# Mutations at the interface of a phasin minibinder

The target is a bacterial phasin domain-containing protein, and the binder is a 93-residue minibinder.

Target sequence: MNASVMGNLEDFQSMGKDNVDAMVQSSKILTKGMEDLTRAFFDLAQNSVEQSVAVSQAMLKAKTLKEVTDMQNDLVKKSFDQFVAEGTKLSELSVKVANDAAEPLTSRMNEVASRFSASA

Starting design: DEERRENKKSIVENREKARKYMKAQLDYHEKQLDEAEAADDDDDDDDDDDDDVGVVVIGFLKLLRIAAKLLIFLVDYFFDIQSTINDFLGLLA

The predicted pose of the binder on its target:
Amino acid sequence: MNASVMGNLEDFQSMGKDNVDAMVQSSKILTKGMEDLTRAFFDLAQNSVEQSVAVSQAMLKAKTLKEVTDMQNDLVKKSFDQFVAEGTKLSELSVKVANDAAEPLTSRMNEVASRFSASA
Amino acid sequence: DEERRENKKSIVENREKARKYMKAQLDYHEKQLDEAEAADDDDDDDDDDDDDVGVVVIGFLKLLRIAAKLLIFLVDYFFDIQSTINDFLGLLA
């Protein structure tokens, strides 16, 4: 290789480029993952609103407090069950996106740490 | 670059579609609440159960309106995160 100044410049530029490339790759993964999360949440919100509209229409026709209370309890139970199921899916997707986005950054951190250990 | 511009266009378009949908649903909830309040004021039934039912229904419809507004805020929040990450990608390029 080059003179020590030239070799150090190439190593420094390569290291900086690798760090930027890892950030770009992580950001691309995160961008796609956030698109998926946004779509999943909007689908959940859309379904929840549609359920509430249907229950609201039925409640306007109810004639007894027992009928209204039963409908409210049913909606609350269905909403809770749906929240748990969809919340679990969103949580699992979030963890996957975070792990996938972190991987290029973790690899760079390990590479940098390995270089410090080797020079020690 | 072109990918960042296309992503930003897509985010803006999808956000506007979502806003229109949720606004239409919020308007529908407001209309139902107005109808429920008008029916309660008319007193066209003498049944005491109807009076109690009307109060409970109106209260629940108000809660559903608040929930819908919260969902709209959360959907916008996710689009804001999506846009911010896309802008950050542009800064790295």

The binder lays two helices along a mostly helical stretch of the target. Helix 1 covers the target from F42 to Q57, with hydrogen bonds from binder Y21, Y28 and H29 to target E50, Q57 and S52, respectively. Helix 2 presents a long, largely hydrophobic face, running from binder V53, beside target L65, to binder L92, beside target M23.

All structures here are predicted, and every effect on binding is a computational judgment of the modelled interface, with nothing measured. Each design is built on the best design so far and compared with it.

## The long face of helix 2

The first design changes V to L at position 56 and F to D at position 79. Binder V56 touches target L65 and V68, and binder F79 rests against target T38. The pair is expected to reduce affinity sharply, and no reliable pose emerges. Placing a charge on a hydrophobic face is a plausible cause, though the larger leucine may contribute.

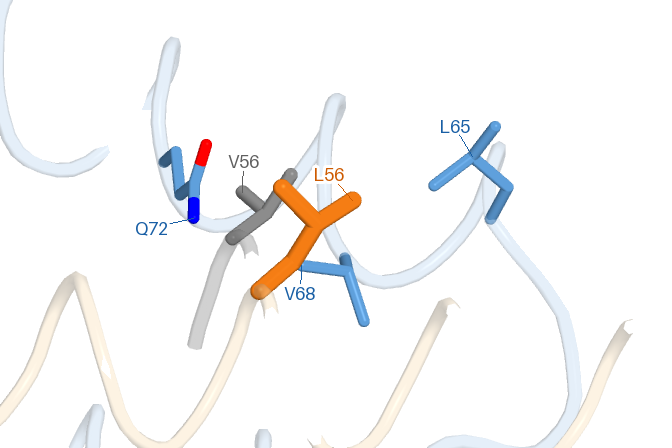
V to L at position 56 near target L65, V68 and Q72, with the old side chain gray, the new one orange and target residues blue. Dashes in these pictures mark polar contacts in a single prediction; a bond that most other predictions lack is treated as absent in the text.

Binder L64, which lies against target S52, is the site of the next mutation, L to N at position 64. Predicted affinity is about the same, and the starting design stays. The asparagine hydrogen bonds to target S52 and S56, but binder H29 loses its contacts with target S52 and V53. The gain and loss may cancel.

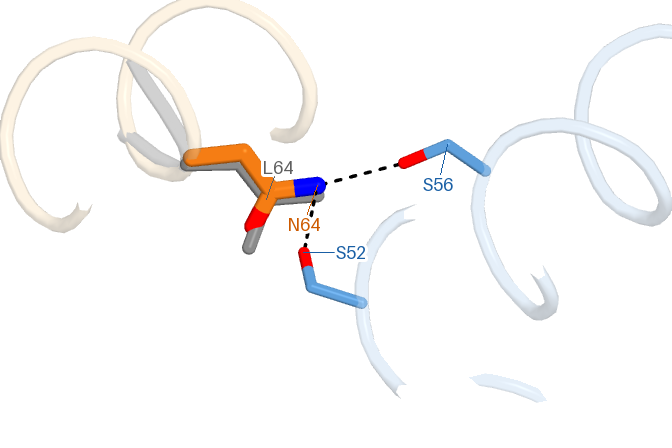
L to N at position 64, with target S52 and S56.

Another design combines L to Y at position 71, where the leucine meets target A45, with F to Q at position 79, over target T38. A large reduction in affinity is expected, and the binder cannot be placed with confidence. Both polar replacements of binder F79 accompany large losses, suggesting a need for its ring, but neither comes alone.

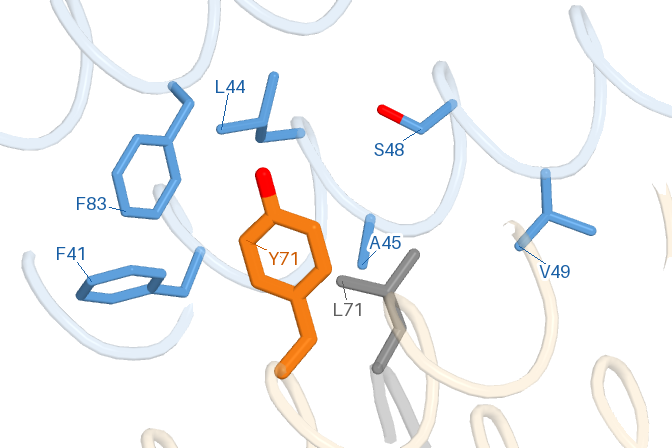
L to Y at position 71, among target F41, A45, S48 and V49.

Binder F78 sits against target T38 and F41, and binder L89 against target V24, S27 and K28. Changing F to R at position 78 and L to Y at position 89 is expected to reduce affinity greatly. The pose is uncertain. Arginine may be poorly suited to a nonpolar patch, and tyrosine may be too bulky for its site.

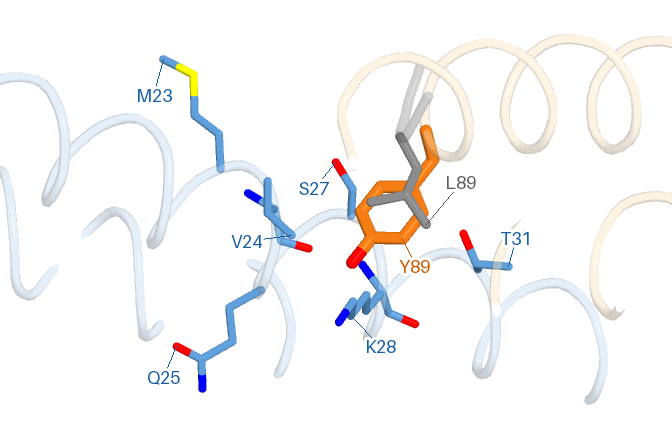
L to Y at position 89, overlaid on the earlier design's pose, near target V24, S27, K28 and T31.

## Contacts on both helices

The next mutations are Y to H at position 21 and I to M at position 85. Binder Y21 touches target F42 and Q46 and hydrogen bonds to E50, while binder I85 meets target L30 and M34. Together they are expected to reduce affinity, leaving no dependable model of the complex. The shorter histidine may fall short of target E50, although the flexible methionine could also be responsible.

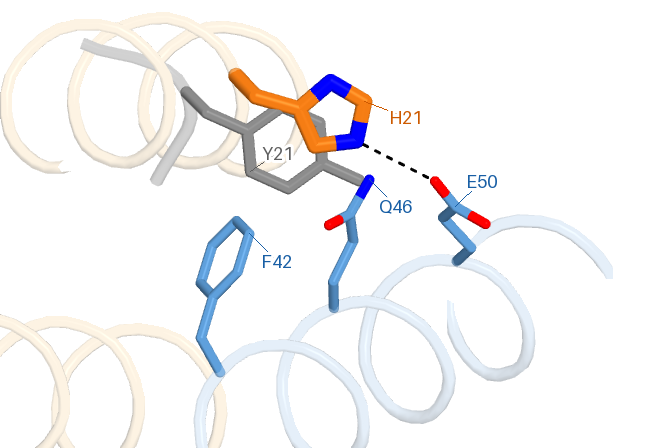
Y to H at position 21, with target F42, Q46 and E50.

Y to H at position 21 is also paired with V to R at position 57, where the valine contacts target M59 and V68. This design is expected to reduce affinity steeply, and its pose is unresolved. The larger loss than in the preceding design hints that arginine is unwelcome between these hydrophobic target residues.

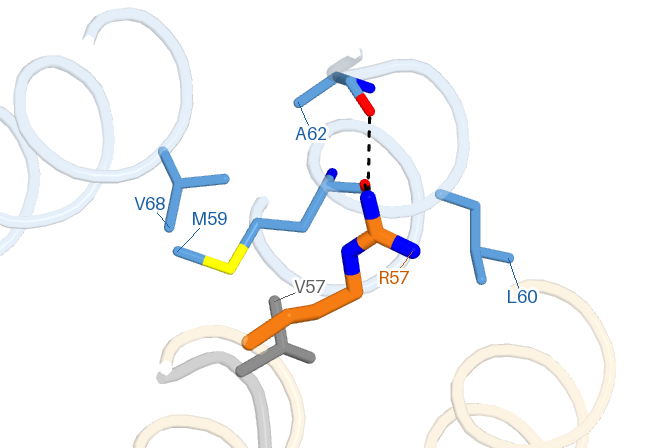
V to R at position 57, near target M59, L60, A62 and V68.

One design joins E to N at position 3, which only grazes target K28, with F to Y at position 78, over target T38 and F41. The expected reduction in affinity is large, with no trustworthy pose. Position 78 seems the likelier cause, since a buried hydroxyl is costly without a hydrogen bond partner, but the mutation at position 3 cannot be excluded.

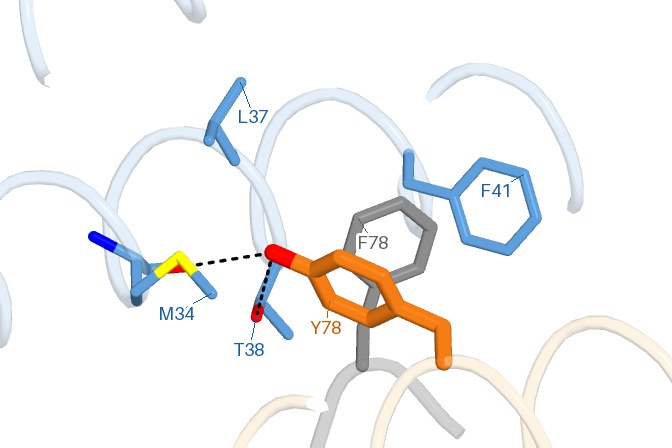
F to Y at position 78, with target M34, L37, T38 and F41.

## The far end of helix 2

A single mutation, L to A at position 89, shortens the side chain that meets target V24, S27 and K28. It is expected to enhance affinity greatly and becomes the best design so far. The alanine only brushes target S27 and T31, while binder Y21 gains contact with target E50 and a backbone hydrogen bond links binder F78 to target T38. Removing bulk probably lets the helices settle together, which also fits the poor showing of the design with tyrosine here.

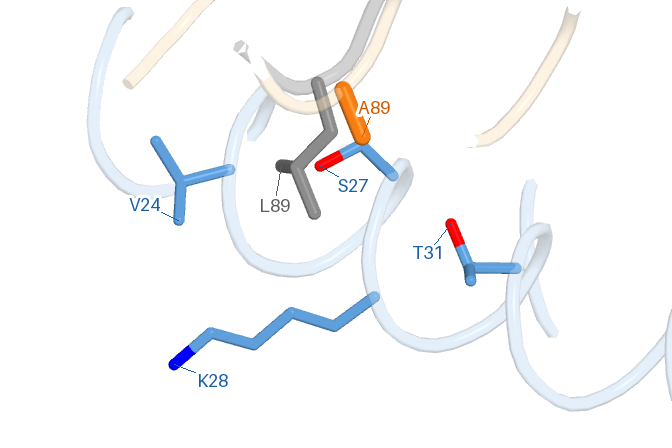
L to A at position 89, near target V24, S27, K28 and T31.

## The middle of the interface and its flanks

With binder A89 in place, the next design changes M to L at position 22 and L to F at position 71. The methionine touches target F42 and V49, and the leucine touches target A45. The combination is expected to reduce affinity and is dropped. Binder L22 keeps only target F42, while binder F71 reaches target F41, A45 and S48. Contacts with target M59 and S56 disappear, as does the backbone hydrogen bond to T38. A ring at position 71 may wedge the helices apart, consistent with the earlier tyrosine design, though neither ring is tested alone.

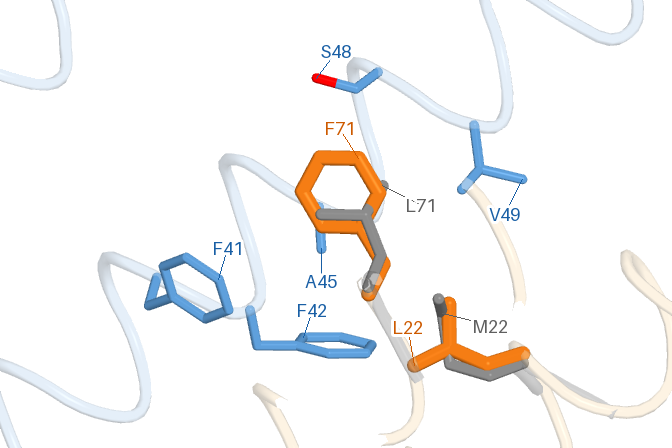
L to F at position 71 and M to L at position 22, with target F41, F42, A45, S48 and V49.

Binder Y28 contacts target V53 and hydrogen bonds to Q57, and binder L61 lies against target S56. Y to E at position 28 together with L to I at position 61 is expected to enhance affinity, and both are carried forward. The new residues still meet target V53 and S56, respectively. Binder Q32 now hydrogen bonds to target Q57 and the backbone of V53, and binder E35 reaches target L60, though binder Y21 leaves target F42. Losing the ring may let this end of helix 1 approach more closely, but either mutation could be responsible.

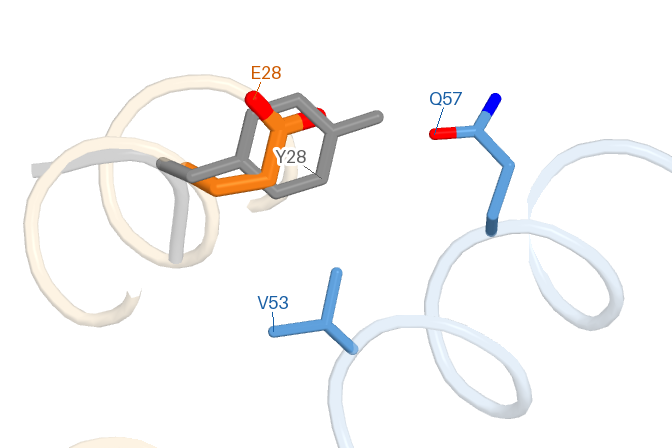
Y to E at position 28, with target V53 and Q57.

Near the binder's C terminus, F to Y at position 88 alters a residue with no steady target contact, and L to I at position 92 alters one touching target M23. Affinity is expected to hold steady, and neither is kept. The tyrosine stays clear of the target and the isoleucine retains M23, so little changes locally.

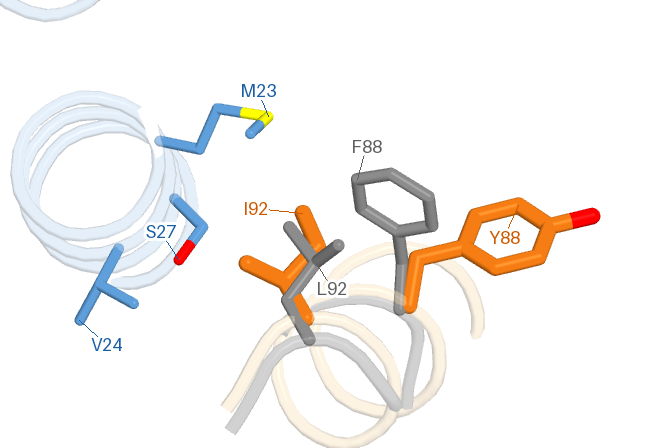
L to I at position 92 and F to Y at position 88, near target M23, V24 and S27.

The following design makes E to D at position 35, beside target L60, and L to V at position 64, which now touches target S52 and L75. It is expected to reduce affinity substantially. Binder D35 keeps target L60, but binder V64 loses L75, and packing between binder H29 and target S52 and between binder F78 and target M34 is lost. Valine is short and a poorer helix former than leucine, as aspartate is relative to glutamate. Since asparagine was tolerated at position 64 in the starting design, reduced hydrophobic contact alone is a doubtful explanation.

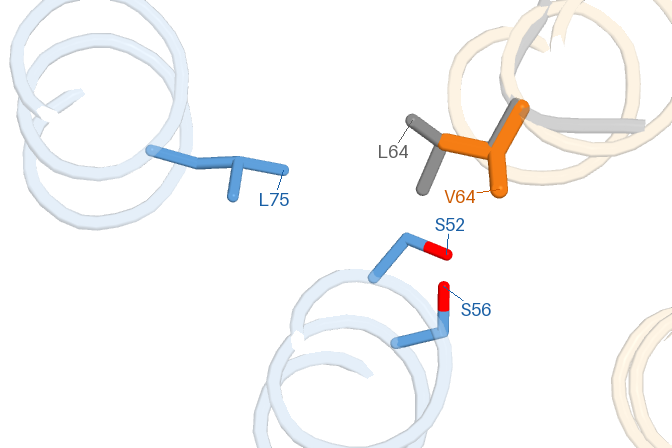
L to V at position 64, with target S52, S56 and L75.

## The ends of the interface

V to T at position 56 adds polarity to a residue touching target L65. No real change in affinity is expected, and the valine stays. Threonine contacts target L65 and V68, probably because it has nearly the same branched shape.

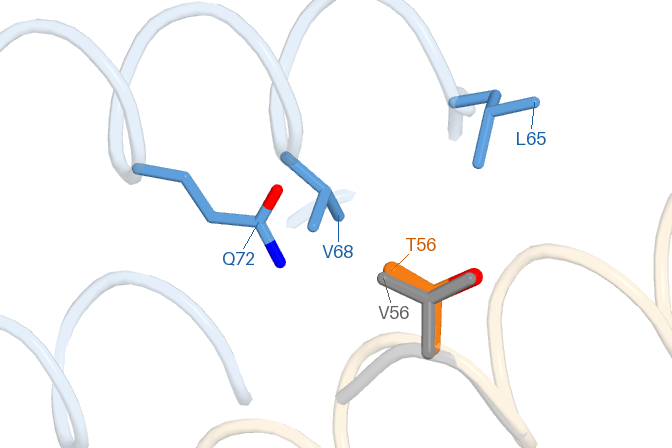
V to T at position 56, near target L65, V68 and Q72.

Binder N7 makes only glancing contact with target T31. With N to S at position 7, predicted affinity is essentially unchanged, and the mutation is set aside. Serine is just as marginal a partner for that threonine.

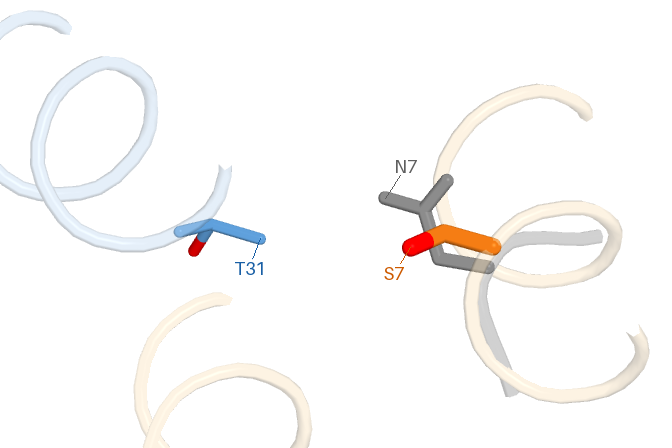
N to S at position 7, with target T31.

Next come R to F at position 4, which has no steady target contact, and I to V at position 85, which meets target L30, T31 and M34. The pair is expected to enhance affinity and becomes the best design so far. Binder F4 lies against target K28 and binder V85 keeps the isoleucine's partners, although binder F78 loses target M34. The ring may cover the lysine's hydrocarbon stem, and valine may ease crowding much as alanine seems to at position 89. Their contributions cannot be separated.

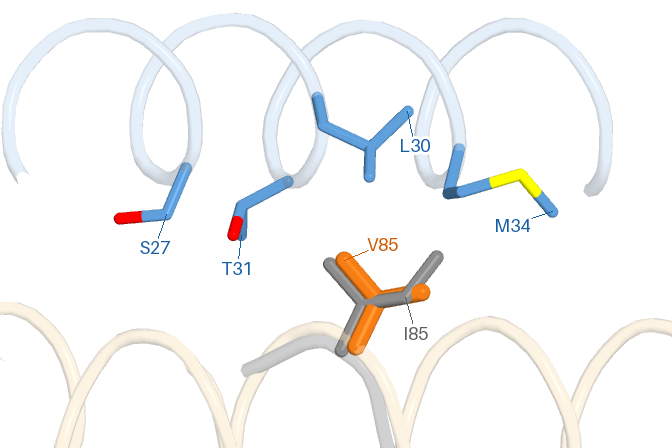
I to V at position 85, near target S27, L30, T31 and M34.

## Around target residues 41 to 53

This design changes D to N at position 1, which makes no lasting target contact, and Y to W at position 21, which touches target Q46 and hydrogen bonds to E50. Affinity is expected to stay level, so neither is adopted. Binder N1 remains uninvolved. The tryptophan spreads across target F42, Q46, V49 and E50, which may offset the loss of the hydrogen bond and of the contacts from binder M22 to target V49 and binder L71 to target A45.

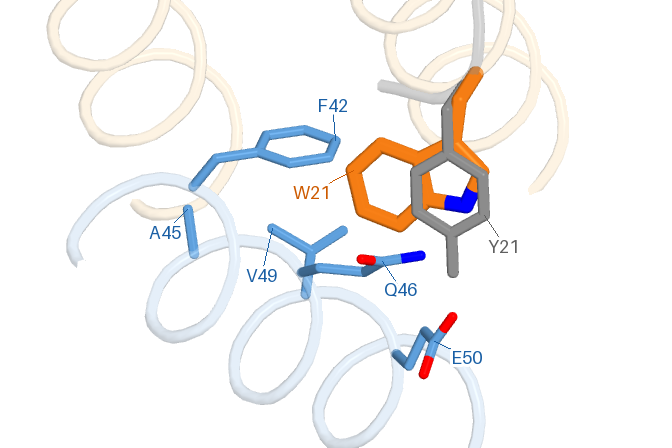
Y to W at position 21, with target F42, A45, Q46, V49 and E50.

A to Y at position 67 enlarges a residue with no steady target contact. The predicted effect on affinity is neutral, and the alanine stays. The tyrosine reaches target S48, and binder Q32 and L64 make new contacts with target S56. The contacts do not explain the lack of improvement.

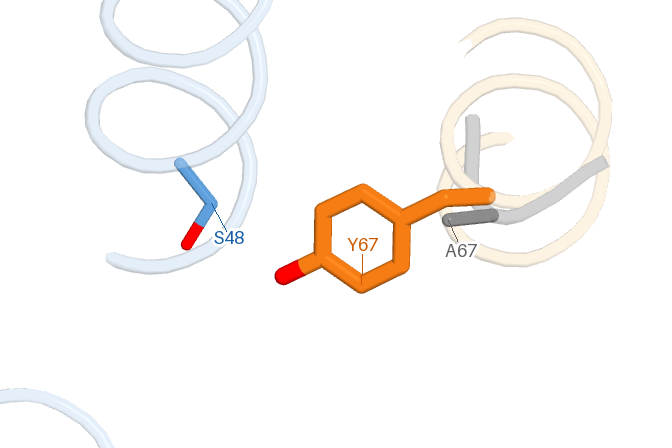
A to Y at position 67, with target S48.

Binder H29 hydrogen bonds to target S52 and touches V53, while binder V75 nestles against target F41 and F42. H to A at position 29 with V to F at position 75 is expected to reduce affinity severely, and no convincing pose is found. Alanine cannot make the histidine's hydrogen bond, and phenylalanine may crowd the target's rings. Either could account for the loss.

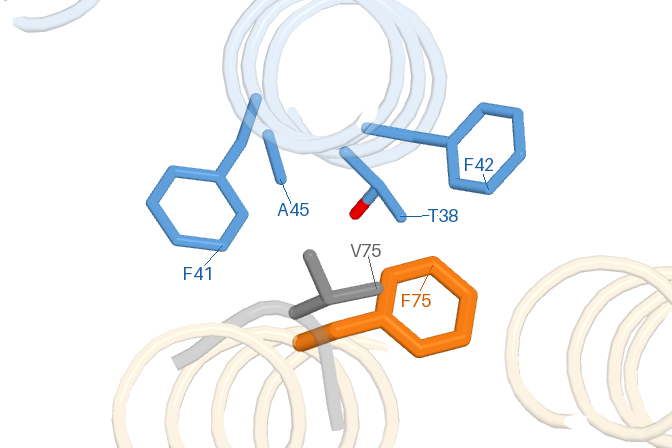
V to F at position 75, near target T38, F41, F42 and A45.

## What the target wants from a binder

The best design overall differs from the start by binder F4, E28, I61, V85 and A89. Its interface is confidently modelled, and its predicted affinity is much greater.

Best design: DEEFRENKKSIVENREKARKYMKAQLDEHEKQLDEAEAADDDDDDDDDDDDDVGVVVIGFIKLLRIAAKLLIFLVDYFFDIQSTVNDFAGLLA

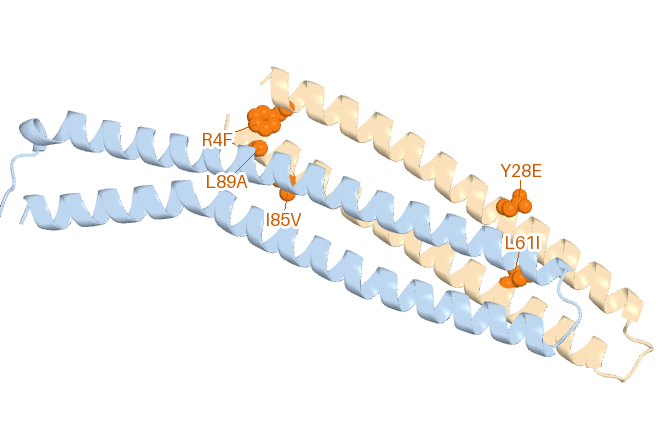
The whole final complex, with the target pale blue, the binder pale orange and side chains that differ from the start as orange spheres.

The predictions favor a hydrophobic helix 2 with carefully sized side chains. The clearest evidence is for a small residue at binder position 89, opposite target S27. Evidence from paired mutations supports phenylalanines at binder positions 78 and 79 around target T38, and aliphatic residues at 57, 71, 75 and 85, facing target M59, A45, F41 and F42, and M34, respectively.

On helix 1, the predictions favor a large aromatic at position 21 and a polar network from binder H29 and Q32 to target S52, V53 and Q57. Binder E28 with I61, and F4 with V85, are supported only as pairs.

The modelled results argue against charged or polar replacements at binder positions 57, 78 and 79, rings at 71, 75 and 89, and shortening 35 and 64 together. Extra contacts alone do not reliably enhance predicted affinity, and how well the helices fit along their whole length appears to matter more.